# Reviewing a minibinder for serine acetyltransferase

Target, serine acetyltransferase from Flavobacteriia: MIVIGSKGFAKEILEVILEGKFSSSSLLFFDNINNYDNNVLFDKFKILVSFQEVQEYFKLHADTRFTLGIGNPHNRKKLTAVFEDLGGLNTTFISKYSRIGSFDTTIGNGVQVMQGTVITNSVMIGNGCLINLNCTIGHDTKIGSFSELSPAVNVSGRCTIGDLVSLGTGAIVLPDITIGDNATIGAGAVVTENIPANAVAVGVPARVIKYK

Starting binder, 75 residues: SRMIRRMLLIIEAIDDESTDEILEIIEKMEKQGKTPREIYNELDKRSKKYSEAARKALAEIKFFVEEYEAEEAAS

Predicted starting complex, target first:
Amino acid sequence: MIVIGSKGFAKEILEVILEGKFSSSSLLFFDNINNYDNNVLFDKFKILVSFQEVQEYFKLHADTRFTLGIGNPHNRKKLTAVFEDLGGLNTTFISKYSRIGSFDTTIGNGVQVMQGTVITNSVMIGNGCLINLNCTIGHDTKIGSFSELSPAVNVSGRCTIGDLVSLGTGAIVLPDITIGDNATIGAGAVVTENIPANAVAVGVPARVIKYK
Amino acid sequence: SRMIRRMLLIIEAIDDESTDEILEIIEKMEKQGKTPREIYNELDKRSKKYSEAARKALAEIKFFVEEYEAEEAAS
Repeated sequence: MIVIGSKGFAKEILEVILEGKFSSSSLLFFDNINNYDNNVLFDKFKILVSFQEVQEYFKLHADTRFTLGIGNPHNRKKLTAVFEDLGGLNTTFISKYSRIGSFDTTIGNGVQVMQGTVITNSVMIGNGCLINLNCTIGHDTKIGSFSELSPAVNVSGRCTIGDLVSLGTGAIVLPDITIGDNATIGAGAVVTENIPANAVAVGVPARVIKYK
Repeated sequence: SRMIRRMLLIIEAIDDESTDEILEIIEKMEKQGKTPREIYNELDKRSKKYSEAARKALAEIKFFVEEYEAEEAAS
């Protein structure tokens, strides 16, 4: 099984993966950007440094699972596409220290739900989403594909969050809000009105400061 | 072709200033009916002006093009 990335979030998702049973020989990392002495993480996990090595691994092993260990929504989507083209299976990891509503809640493929997060009922989470530490997601909320919620984000009920949205650390989204695709919400922002696609919005209350 | 699509995916996955230029070249040459080898050869000719990240991606593309050609020759 391969974790995409070897910095920041990759170190965090490692703990959720290890809530299950994995050996150091069955869990690898991928990083084709940064340089490491001997291509090893924590003196334990091999780092693959090319797509060629990923393809060779998938040809030699029955386990072609992968998961994202990076946060940026566009990079998450792009690397998922390469790994799937190479025969990888995008795999969801949900921490046993999260709480997920039992009724009418669906979670897509390749999603990470980190420790302390609470997702209630009638929620839909699209493929490739990152729901980081200590988030809350209210009832009847829909989150599109490859969106990222940073730690301590609170999304109220009946919200519609688009694809490739980034919600910064500690952002708050009031009930009945729509946030368009590719929008970025600044850390600590309070979203009181709908946010257009491609907007960057910050502050309390959140205001659009530019478009992407 | 599937190989040209893989080229596009690999180039899109790098965060590089040359990404848009390289994608435009690949897409233009695909519309002209060029082969994966011909596309790689054109990018290789230009590679000295590209970043280390882009040159690394082109080296991977070279490997996959060679693998593709070897598989076709064996079928």

The site is a largely helical patch of the target. On binder helix 1, R5, R6 and L9 gather around target D85, and I10 meets target F51. On helix 4, binder K56, E60, F63, F64 and E67 run from target N32 past S50, F51 and Q52 to Q55 and K59.

All structures here, and every verdict on whether a mutation helps, harms or preserves binding, are computed rather than measured. Each mutant is compared with the running best, initially the starting binder. Mutated positions are always the binder's.

## 1. Positions 6 and 12

The mutations are R to Q at position 6 and E to D at position 12. R6 salt-bridges target D85, hydrogen-bonds its backbone and lies against L86, while E12 grazes target K78.

The predicted effect is negative. Q6 keeps only a hydrogen bond to D85. D12 gains a salt bridge to K78, which binder A13 now also touches, but this apparently cannot replace arginine's charge and reach.

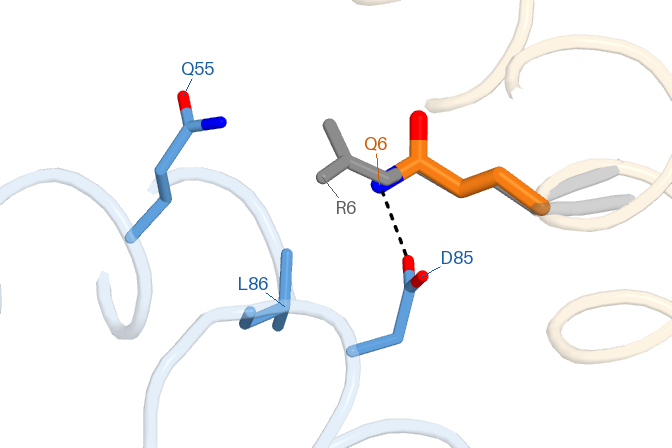
R to Q at position 6 beside target Q55, D85 and L86, with the old side chain gray, the new one orange and target residues blue. Here and below, any dashes link polar atoms that lie close in one sampled model; the text follows the consensus of the predictions, so the two can differ.

## 2. Positions 67 and 71

This mutant has E to I at position 67 and E to D at position 71. E67 hydrogen-bonds target Q55 and pairs with K59, which E71 only brushes.

Predicted binding is much weaker, and no reliable complex emerges. Isoleucine can make neither of E67's polar interactions, making it the likelier cause.

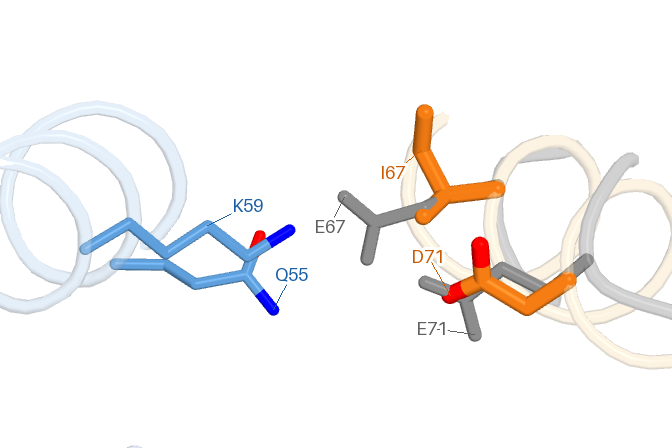
E to I at position 67 and E to D at position 71, overlaid on the earlier pose near target Q55 and K59.

## 3. Positions 6 and 63

R to H at position 6 comes with F to S at position 63. R6 holds target D85, and F63 rests on target Q52.

The pair is computed to be strongly unfavorable, leaving the binder's placement uncertain. Histidine is shorter and mostly neutral, and serine offers little packing surface, so either could be responsible.

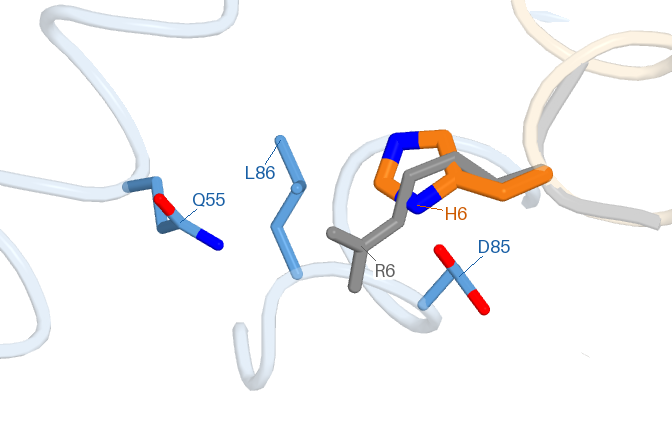
R to H at position 6, overlaid on the earlier pose near target Q55, D85 and L86.

## 4. Positions 56 and 60

Charges reverse with K to E at position 56 and E to R at position 60. K56 hydrogen-bonds the backbone of target N32. E60 sits against target S50 and F51 and hydrogen-bonds the backbone of F51 and Q52.

The predicted effect is strongly negative, with no dependable pose. A carboxylate suits exposed backbone NH groups near the start of a helix, and arginine, a donor itself, probably cannot substitute.

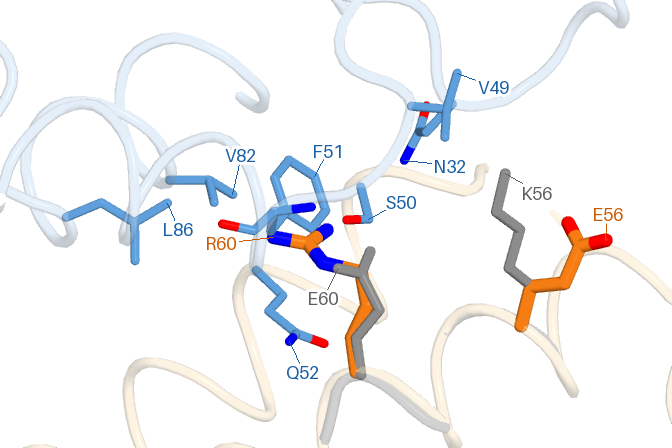
K to E at position 56 and E to R at position 60, overlaid on the earlier pose near target N32, S50, F51 and Q52.

## 5. Positions 63 and 64

Here the mutations are F to Y at position 63 and F to H at position 64. F63 touches target Q52, while F64 nestles among target F51, Q55 and L86.

Predicted binding is far weaker, and the docking is unresolved. A smaller, polar ring plausibly suits the greasy surface of F51 and L86 poorly, though tyrosine may also contribute.

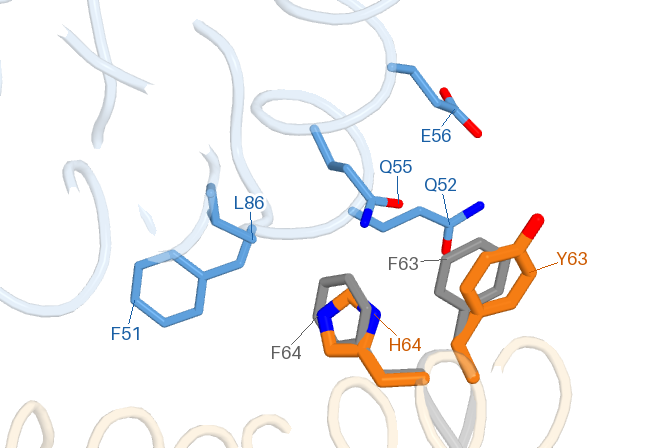
F to Y at position 63 and F to H at position 64, overlaid on the earlier pose near target F51, Q52, Q55 and L86.

## 6. Positions 3 and 60

M to I at position 3 accompanies E to D at position 60. M3 has no lasting target contact, whereas E60 binds the backbone of target F51 and Q52.

This mutant is computed to be favorable and becomes the running best, carrying both mutations forward. D60 keeps glutamate's contacts, I3 stays clear of the target, and binder A13 meets target K78. The shorter acid may hold the same bonds with less flexibility, but the credit cannot be divided.

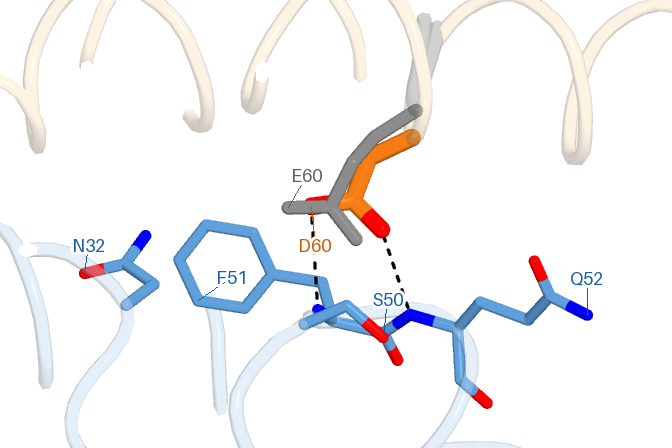
E to D at position 60 beside target N32, S50, F51 and Q52.

## 7. Positions 6 and 60

The mutations are R to L at position 6 and D to V at position 60. R6 pairs with target D85, and D60 engages the backbone of target F51 and Q52.

The predicted effect is sharply negative, and no credible pose remains. Neither new side chain can hydrogen-bond, so both helices probably lose a polar anchor.

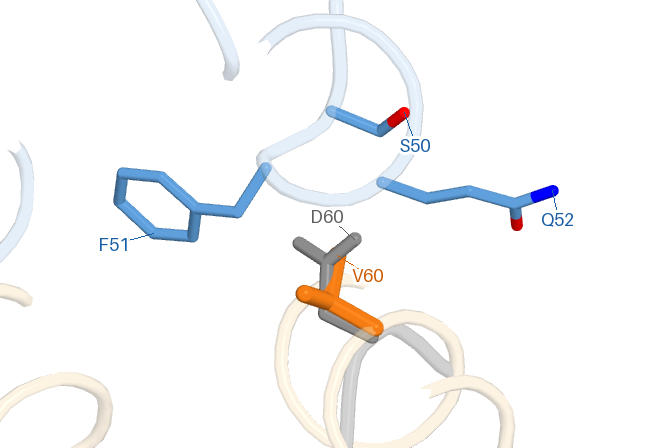
D to V at position 60, overlaid on the earlier pose near target S50, F51 and Q52.

## 8. Positions 13 and 56

A to G at position 13 joins K to S at position 56. A13 leans on target K78, and K56 now only skims target N32, I33 and N35.

Predicted binding is much weaker, without a trustworthy complex. Such light contacts hardly explain the loss, though glycine may also loosen helix 1.

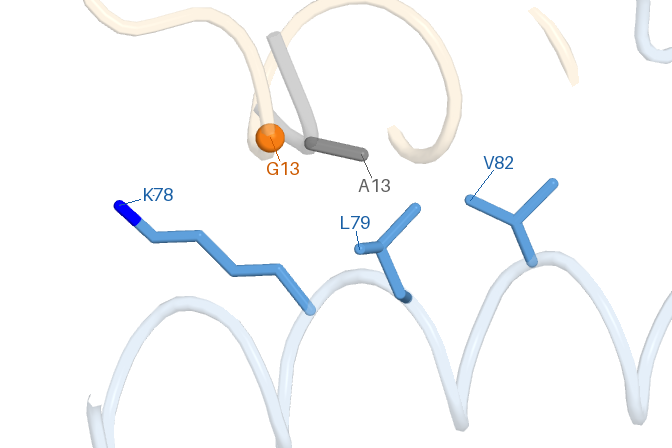
A to G at position 13, overlaid on the earlier pose near target K78, L79 and V82.

## 9. Positions 15 and 63

This mutant combines D to E at position 15 with F to Y at position 63. D15, in a loop, salt-bridges target K78, and F63 lies on target Q52.

Predicted binding is about the same, so the running best stands. E15 trades K78 for packing and a hydrogen bond with target N75, and Y63 still covers Q52. Tyrosine seems tolerated, which points to H64 as the problem in mutant 5.

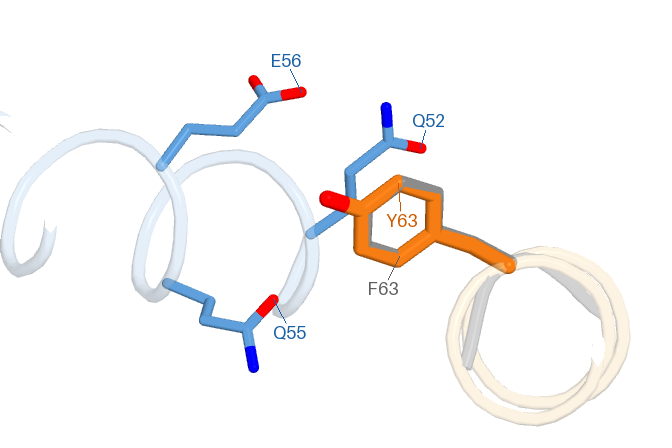
F to Y at position 63 beside target Q52, Q55 and E56.

## 10. Positions 6 and 9

R to L at position 6 is paired with L to F at position 9. R6 contacts target D85 and L86, and L9 fits against target A81 and D85.

The combination is computed to be very unfavorable, with no settled placement. Leucine cannot form R6's salt bridge, and phenylalanine may crowd the target helix.

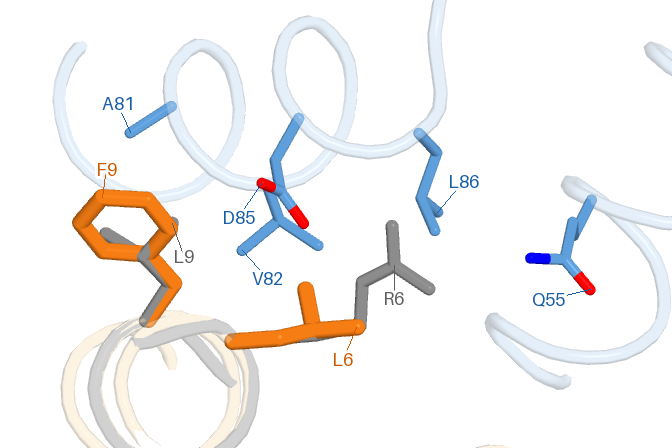
R to L at position 6 and L to F at position 9, overlaid on the earlier pose near target A81, D85 and L86.

## 11. Positions 6 and 9

The mutations are R to K at position 6 and L to K at position 9. Both old residues touch target D85, with R6 also reaching L86 and L9 reaching A81.

Predicted binding is far weaker. Both lysines salt-bridge D85, K9 retains leucine's packing partners, and binder K56 hydrogen-bonds target N35. However, K6 loses the backbone bond and the L86 contact, suggesting that charge alone cannot replace arginine's broad guanidinium group. K9 may share the blame.

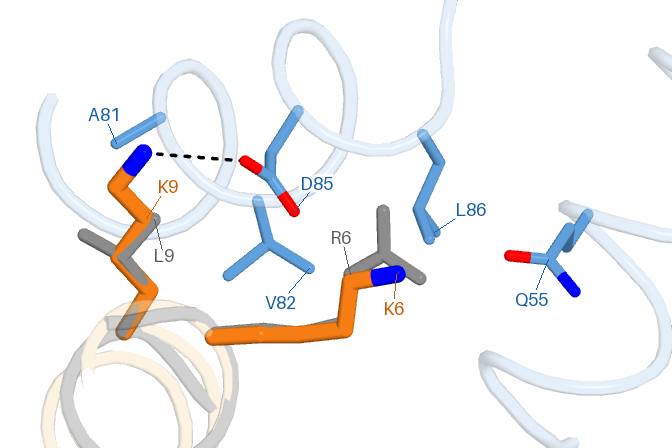
R to K at position 6 and L to K at position 9 beside target A81, D85 and L86.

## 12. Positions 9 and 67

L to S at position 9 comes with E to S at position 67. L9 covers target A81 and D85, while E67 binds target Q55 and K59.

The predicted effect is strongly negative, and the pose becomes uncertain. Serine is probably too short for either role.

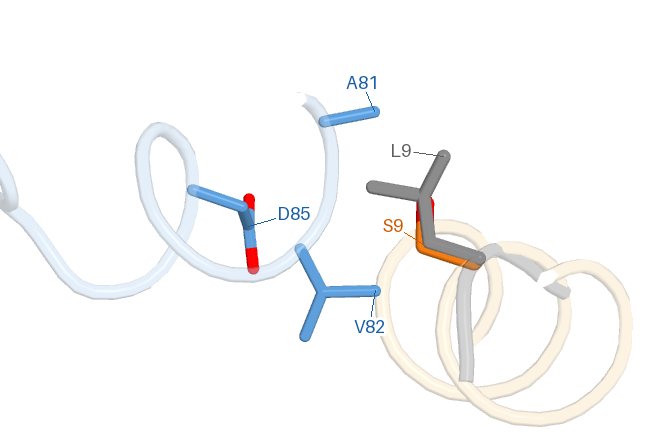
L to S at position 9, overlaid on the earlier pose near target A81, V82 and D85.

## 13. Positions 9 and 15

Here L to M at position 9 accompanies D to Y at position 15. L9 sits on target A81 and D85, and D15 pairs with target K78.

Predicted binding is weaker. M9 keeps the same partners, Y15 settles against target I33 and N75, and binder K56 hydrogen-bonds target N35. The K78 salt bridge goes, but mutant 9 tolerates that, so tyrosine's bulk, the missing charge or methionine's flexibility may matter more.

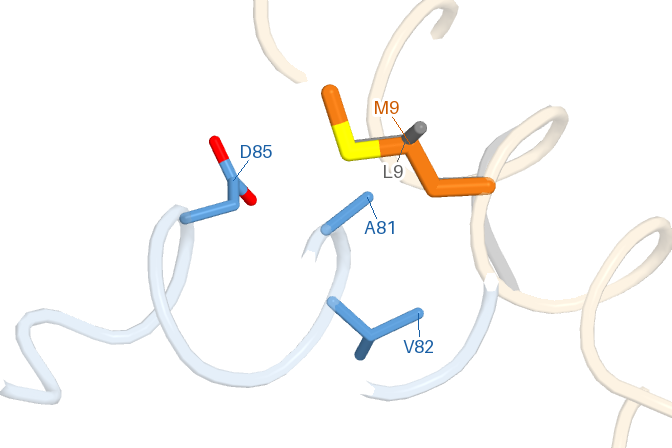
L to M at position 9 beside target A81, V82 and D85.

## 14. Positions 12 and 14

The mutations are E to M at position 12 and I to M at position 14. E12 grazes target K78, and I14 makes no consistent target contact.

The predicted effect is positive, and the running best takes on both mutations. Neither methionine adds a contact, but binder R5 regains its starting salt bridge with target D85. The benefit may be indirect, through how helix 1 sits.

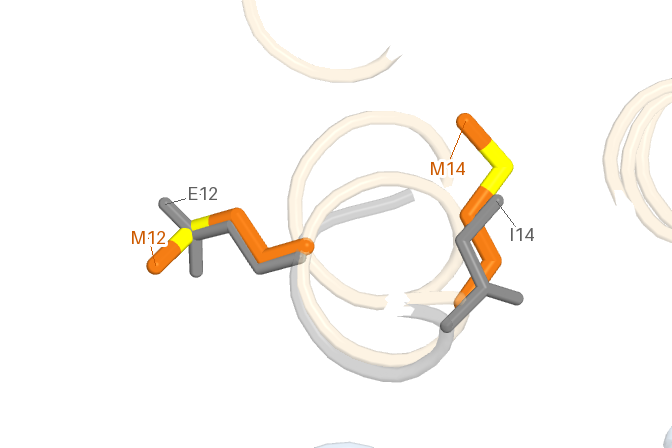
E to M at position 12 and I to M at position 14, with no target residue close enough to draw.

## 15. Positions 12 and 45

M to E at position 12 joins K to R at position 45. M12 brushes target K78, while K45, on helix 3, has no stable target contact.

The mutant is computed to be roughly neutral and is not kept. E12 and R45 remain just as peripheral. This hints that M14 matters more than M12 in mutant 14, although R45 clouds the comparison.

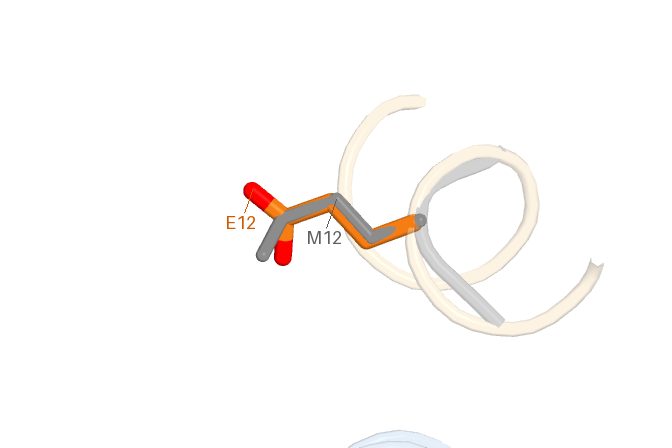
M to E at position 12, with no target residue close enough to draw.

## 16. Positions 5 and 67

This mutant has R to H at position 5 and E to Q at position 67. R5 salt-bridges target D85, and E67 binds target Q55 and K59.

Predicted binding is much weaker, with no convincing complex. Glutamine preserves size but not charge, and histidine is mostly neutral, so both salt bridges are probably forfeited.

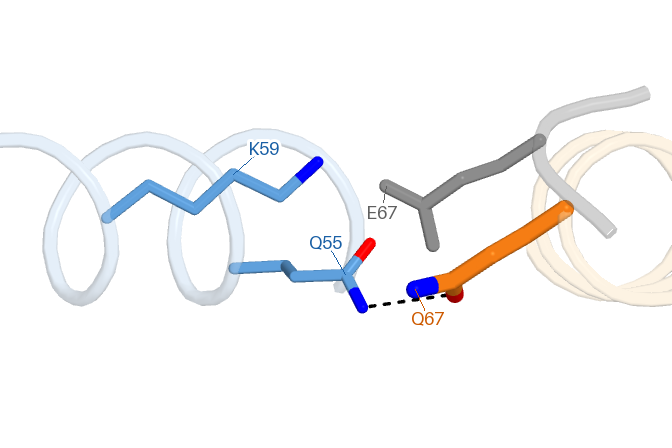
E to Q at position 67, overlaid on the earlier pose near target Q55 and K59.

## What the target wants

The overall best is mutant 14, which carries I3, M12, M14 and D60. Its interface is confidently modelled, and its predicted binding is stronger than the starting binder's.

Final sequence: SRIIRRMLLIIMAMDDESTDEILEIIEKMEKQGKTPREIYNELDKRSKKYSEAARKALADIKFFVEEYEAEEAAS

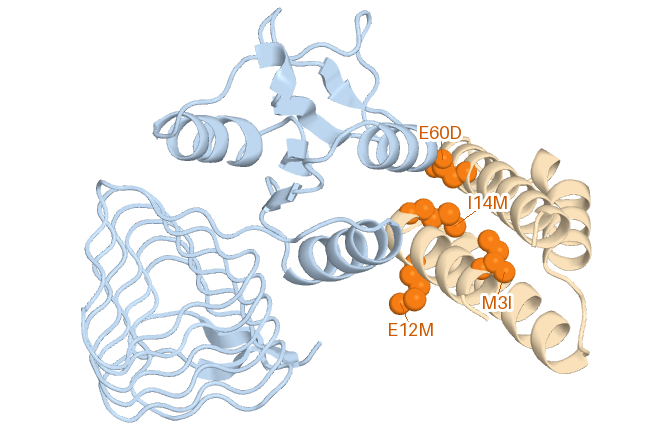
The final complex, with the target pale blue, the binder pale orange and side chains that differ from the start as orange spheres.

Because mutations come in pairs, single-position preferences are inferences. On helix 1, the predictions favor R5 and especially R6 facing target D85, with leucine at position 9 against A81. Binder I10 on target F51 is untested.

On helix 4, they favor an acid at position 60 for the backbone of target F51 and Q52, with aspartate in the best design. They also favor phenylalanine or tyrosine at 63 over Q52, phenylalanine at 64 against F51 and L86, and glutamate at 67 for Q55 and K59. Binder A13 and K56 are worth keeping, on less clear evidence.

Avoid neutralizing or reversing the charged anchors, swapping R6 for lysine, or making the packing residues small and polar. Extra salt bridges do not guarantee stronger predicted binding, and the gains here come from mutants that preserve the central contacts.